The target, a peptidylprolyl isomerase: MGVAREVVQPGDGQNYPQPGDTITIHYDGYLYDESQFDSSRQRDAPFKAPIGVGKLIKGWDEAVPQMSVGEKAILTVTGDYGYGASGFPELIPPHATLVFDVELIAIN

The starting binder, a nanobody: QLQLVESGGGLVQAGGSMRLSCAASRNIISYAVGWHRQAPGKQRELVAKIYDDTTNYADSVKGRFTISRDNTKNTVYLQMNSLKVEDTAVYYCAAIEIPSKDDYWGQGTQVTVSS

Here is the predicted structure of the unmutated complex.
Amino acid sequence: MGVAREVVQPGDGQNYPQPGDTITIHYDGYLYDESQFDSSRQRDAPFKAPIGVGKLIKGWDEAVPQMSVGEKAILTVTGDYGYGASGFPELIPPHATLVFDVELIAIN
Amino acid sequence: QLQLVESGGGLVQAGGSMRLSCAASRNIISYAVGWHRQAPGKQRELVAKIYDDTTNYADSVKGRFTISRDNTKNTVYLQMNSLKVEDTAVYYCAAIEIPSKDDYWGQGTQVTVSS
């Protein structure tokens, strides 16, 4: 509904993030037209943050807790679950649907 | 946690120049970093923003202010030229990383422009 998750590679099926856990994720981010707006992989710097506690865009806070360690997935995030009416100036237009190619590398 | 510390503020005469620094506690290559300001009695406003090599400026400062960054020093700068009394404010550095929706803020540095 606001985020759809398509599993590309299953994870371990055992280690799932709990609210407040620190996740380590590599991602590539795309707009609806498939243009890339960001990539942690190109920076060789995985993203780390607490999950499930309202610090990330809603699409990630809802979908990432369903991923197990090692999982690769495509997250399609509607604008209201992304950056909404504000967007992210110069990178993400207002109300943009975002597509993230994500890999859950580690929890804590 | 990312910590941000602003420096370089102070008193300056109108028409003068000043450079602010925002030192980050770690690598900020993946962050969009912006300078905001808040004059007394006014709402905080974005002044300048840098992400990768892309910069953006408020109309009120275009041509006078320049944002830049040095990733080897984990530092973002705001060069302010042709300062006006209206530029008097507390200047804050803020940084955000996609897909985070929360940003990190420094404590601010006062800039006072006297005529």

The site was an aromatic pocket lined by target Y27, F37, F47, W60 and Y83 and bordered by loops carrying K55 and F88. The nanobody's CDR3 placed I98 and P99 among these rings, while CDR1 and CDR2 met the surrounding surface. Numbering is sequential along each chain and follows no antibody scheme. Every structure and binding effect described here was predicted by computation, not measured. The starting nanobody was the current lead until a design surpassed it.

Judged against the current lead, the I98->R design's predicted hold on the target was far looser. Isoleucine had rested against target F37, Y83 and F88, its backbone hydrogen-bonded to Y27. The arginine design could not be placed reliably, perhaps because a long, charged side chain suited this aromatic recess poorly.

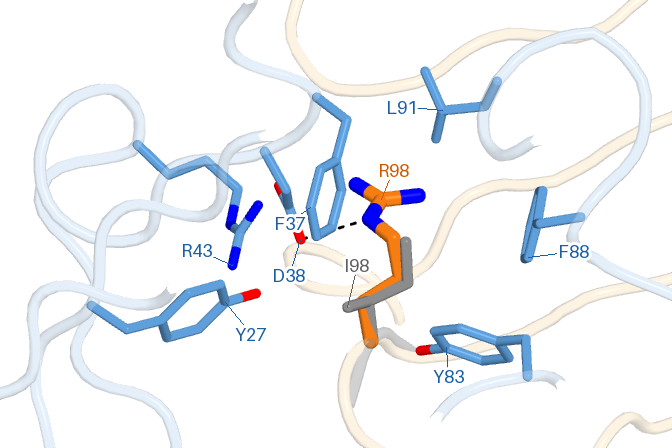
Binder I98->R, with the old side chain gray, the new one orange, and target residues including F37, Y83 and F88 blue. Each close-up shows one of several predicted models, with close polar atoms joined by dashes; the text follows the consensus of the predictions, so the two can differ.

Carrying K101->Y and D102->Y, the nanobody was predicted to bind more weakly than the current lead. K101 had lain along target G54 and L56, and D102 had formed a salt bridge with target K55. The tyrosines removed both charges and added bulk, but their contacts remained uncertain.

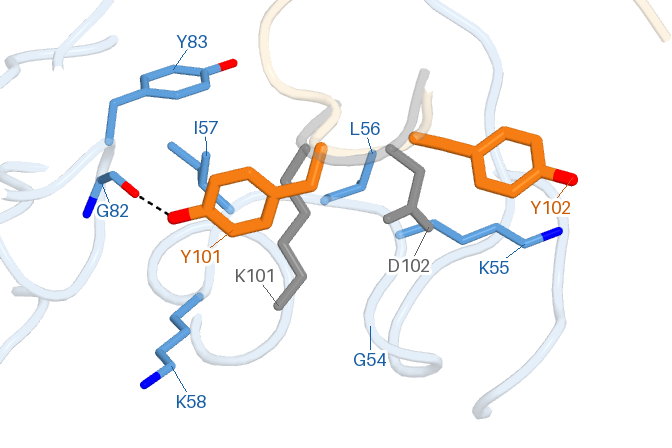
Binder K101->Y and D102->Y with target G54, K55 and L56.

I29->E with S30->Q gave what was expected to be a poorer binder. S30 had leaned on target R43, which I29 only grazed. No dependable arrangement emerged, and those sparse contacts did not explain the loss.

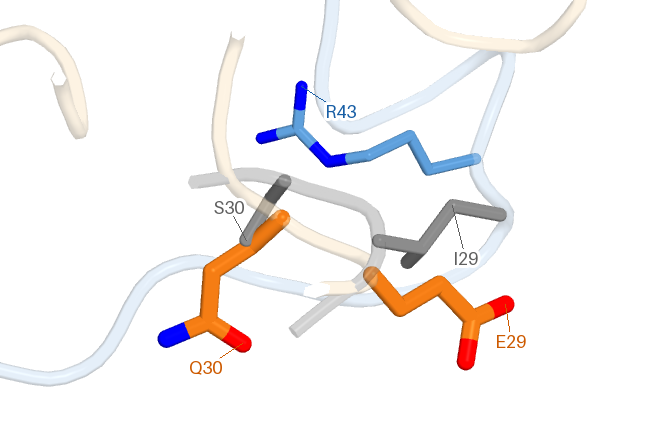
Binder I29->E and S30->Q with target R43.

As a variant of the current lead, I96->R was a stronger predicted binder, and it was carried forward. Isoleucine had touched target F88, whereas arginine reached both F88 and Y83. Nearby, binder I98 exchanged its packing against target Y83 for Y27 and D38, and binder K101 gained target I57. Arginine's length and flat, cationic tip may have suited the aromatic rim.

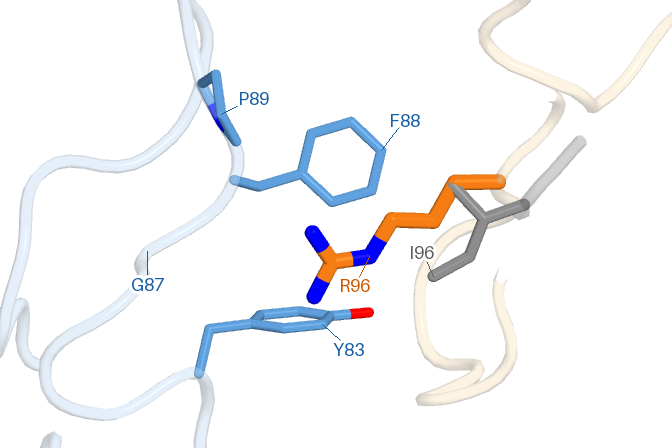
Binder I96->R with target Y83 and F88.

P99->K with D102->A was a large loss for predicted binding. Proline had nestled among target F47, I57 and W60, with backbone hydrogen bonds to I57 and Y83. The mutations put a charge at that nonpolar position and removed the partner of target K55. Either could have contributed, and no trustworthy complex resulted.

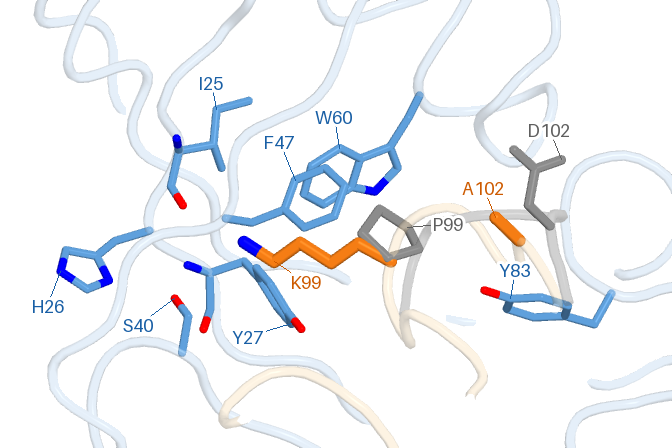
Binder P99->K and D102->A, laid onto the earlier design's pose, with target F47, W60 and Y83.

Against the current lead, the design with I98->Y and P99->E had a far looser computed hold. The original pair had filled the pocket from target F37 to W60. Their replacements could not be located with confidence, though a bulky ring and a buried carboxylate were plausible liabilities.

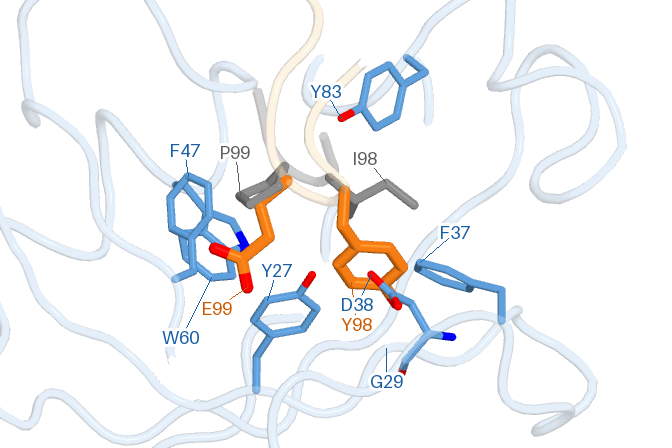
Binder I98->Y and P99->E, laid onto the earlier design's pose, with target Y27, F37 and W60.

Carrying I98->V and S100->E, the nanobody was predicted to bind about as well as the current lead, which stayed in place. Valine kept target F37 and F88 and touched F100, though it no longer packed against Y27 or D38. Glutamate traded serine's hydrogen bond to the target K55 backbone for contact with F47. Binder D102 lost its salt bridge, and binder K49 its hydrogen bond to target P89. The new packing may have offset these losses.

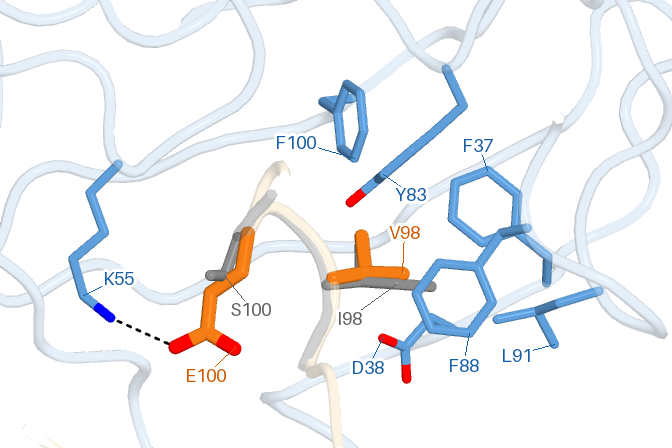
Binder I98->V and S100->E with target F37, K55, F88 and F100.

R96->V gave a poorer binder in the prediction. Valine retained target F88 but not Y83, and binder I98 lost its packing against target Y27 and D38. This undid much of what had accompanied arginine, suggesting that a short, branched side chain lacked the necessary reach.

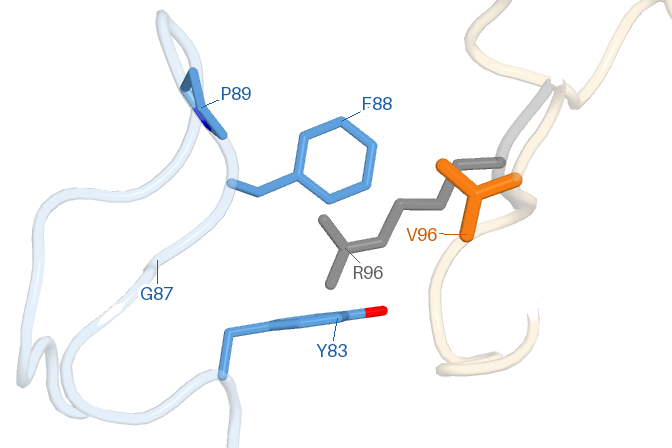
Binder R96->V with target Y83 and F88.

As a variant of the current lead, E97->D was a far weaker predicted binder. Glutamate had lain against target F47, while the aspartate design had no well-defined placement. Since the charge was unchanged, the missing methylene probably mattered for reach or loop shape.

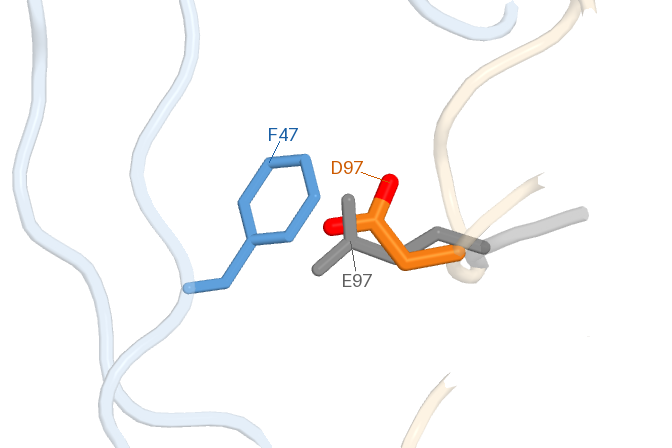
Binder E97->D with target F47.

R96->K with D102->K was a large loss for computed binding, and left the geometry unresolved. Lysine at 96 lacked the flat tip of the arginine that had met target Y83 and F88. At 102 it replaced attraction to target K55 with possible repulsion. The two effects could not be separated.

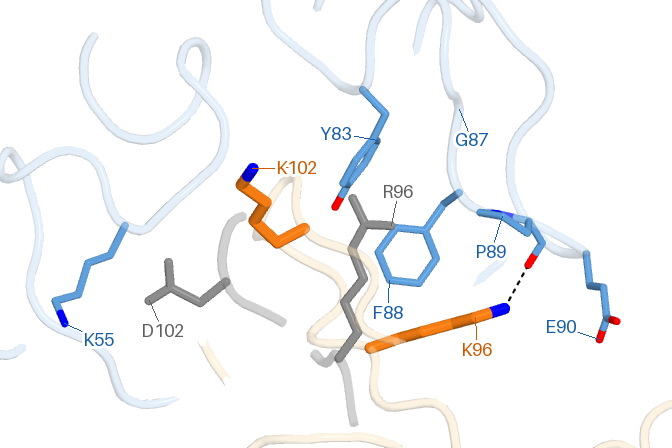
Binder R96->K and D102->K with target K55, Y83 and F88.

Judged against the current lead, the S100->Y design's modelled hold was neither clearly firmer nor looser, and the mutation was not kept. Tyrosine gave up serine's hydrogen bond to target K55 and spread over target F47, A49, K55 and L56. Binder P99 lost its hydrogen bond to target Y83, and the D102 salt bridge opened, so broader packing apparently only balanced the polar losses.

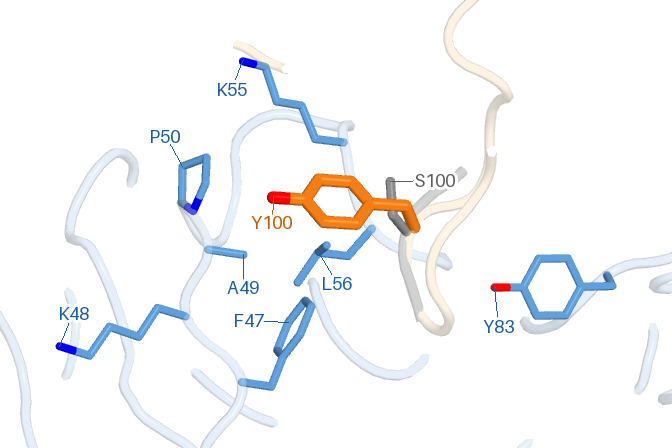
Binder S100->Y with target F47, A49, K55 and L56.

Carrying K49->Q and I98->W, the nanobody was expected to bind far more weakly. K49 had hydrogen-bonded to the backbone of target P89, and I98 had fitted among target Y27, F37, D38 and F88. Tryptophan may have been too large, but the structure was uncertain and neither mutation was tried alone.

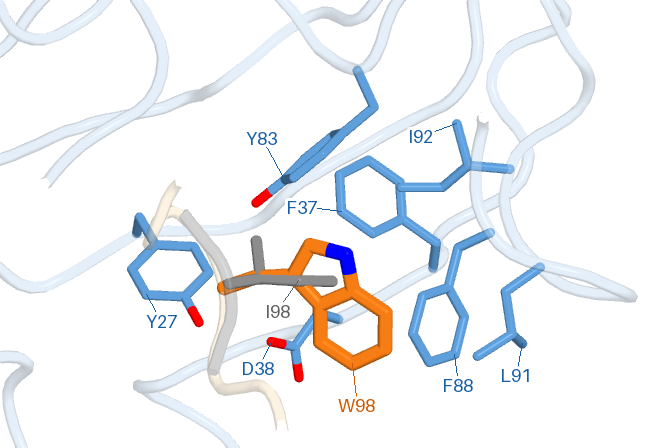
Binder I98->W with target Y27, F37 and F88.

S100->E with K101->I gave a better predicted binder, which became the current lead. Glutamate rested on target F47 and L56 instead of hydrogen-bonding to K55. Isoleucine lost lysine's hydrogen bond to target G54 but preserved the backbone pairing with K55 and the packing along K55, L56 and I57. The binder's D102 salt bridge disappeared. A nonpolar side chain at 101 may have suited this partly hydrophobic, positively charged loop, although the gain belonged to the pair.

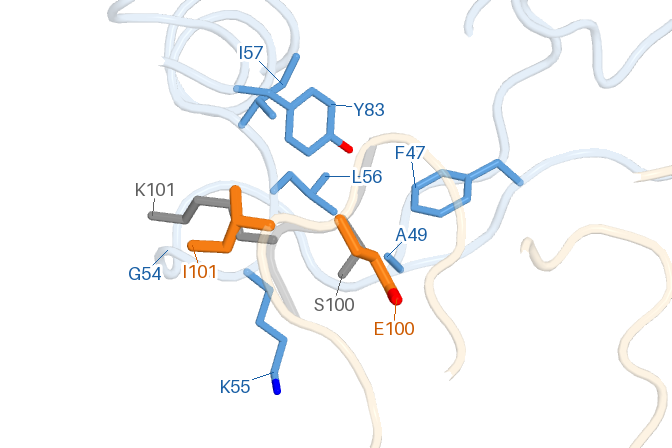
Binder S100->E and K101->I with target F47, K55, L56 and I57.

As a variant of the current lead, N56->S was computed to be about equally effective, and was not retained. Serine still touched target E90 but lost asparagine's hydrogen bond to it, suggesting that this bond contributed little.

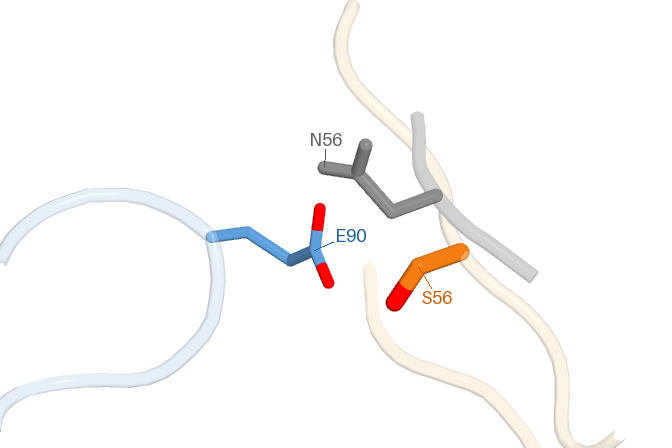
Binder N56->S with target E90.

R96->D with I98->L was a large loss for predicted binding. Both original residues had touched target F88, and I98 had also met target F37 and D38. With no reliable structure to inspect, the cause could have been the short, acidic side chain at 96, the altered branching at 98, or both.

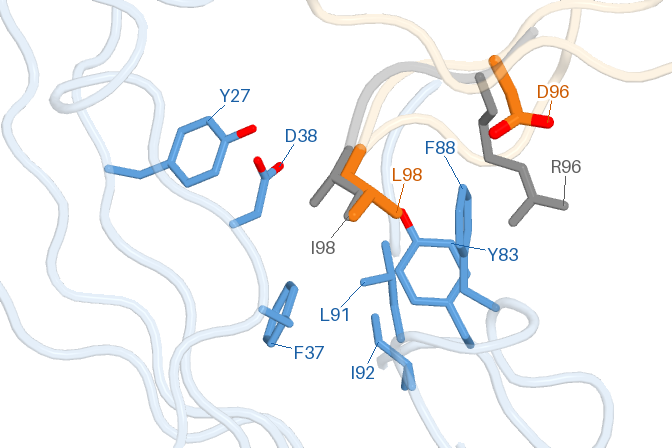
Binder R96->D and I98->L with target F37, D38 and F88.

Against the current lead, the design with Y51->H and E100->S had a firmer predicted hold, and both mutations were kept. Histidine retained tyrosine's hydrogen bond to target D38 and its packing against D38 and L91, but not its bond to R43. Binder D52 now formed a salt bridge with target R43, while also approaching the like-charged D38. The restored serine again bonded to the target K55 backbone, and the D102 salt bridge returned. Either set of polar changes might have supplied the gain.

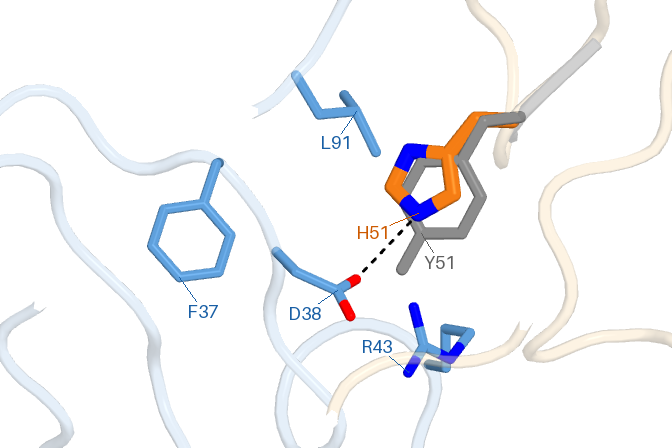
Binder Y51->H with target D38, R43 and L91.

That design was the best overall, and was predicted to bind far better than the start. It differed by Y51->H, I96->R and K101->I, position 100 having returned to serine.

Its sequence: QLQLVESGGGLVQAGGSMRLSCAASRNIISYAVGWHRQAPGKQRELVAKIHDDTTNYADSVKGRFTISRDNTKNTVYLQMNSLKVEDTAVYYCAAREIPSIDDYWGQGTQVTVSS

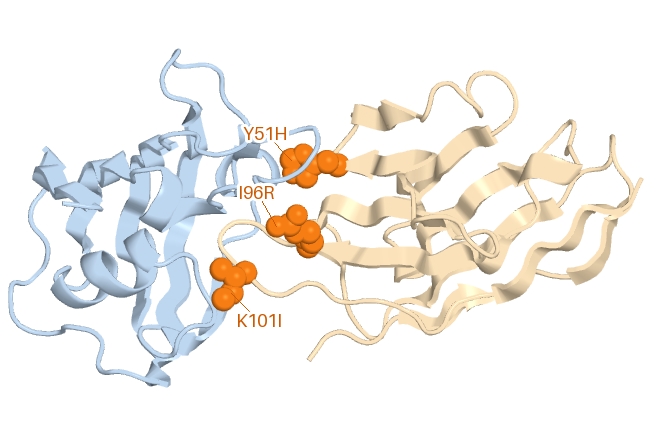
The whole final complex, with the target pale blue, the binder pale orange and the side chains that differ from the start as orange spheres.

The predictions favored a binder whose CDR3 filled the aromatic pocket compactly, with isoleucine or possibly valine at 98 and proline at 99. Beside these they favored arginine at 96 against target F88 and glutamate at 97 against target F47. Binder position 100 tolerated varied side chains, although the salt bridge from D102 to target K55 appeared only with serine there. Isoleucine at 101 along the target's K55 loop and histidine at 51 beside target D38 were each favored as part of a pair, while binder position 56 accepted serine. The clearest things to avoid were arginine at 98 and shorter side chains at 96 or 97. On the weaker evidence of paired mutations, the predictions also disfavored large rings at 98, charge at 99 and replacement of D102.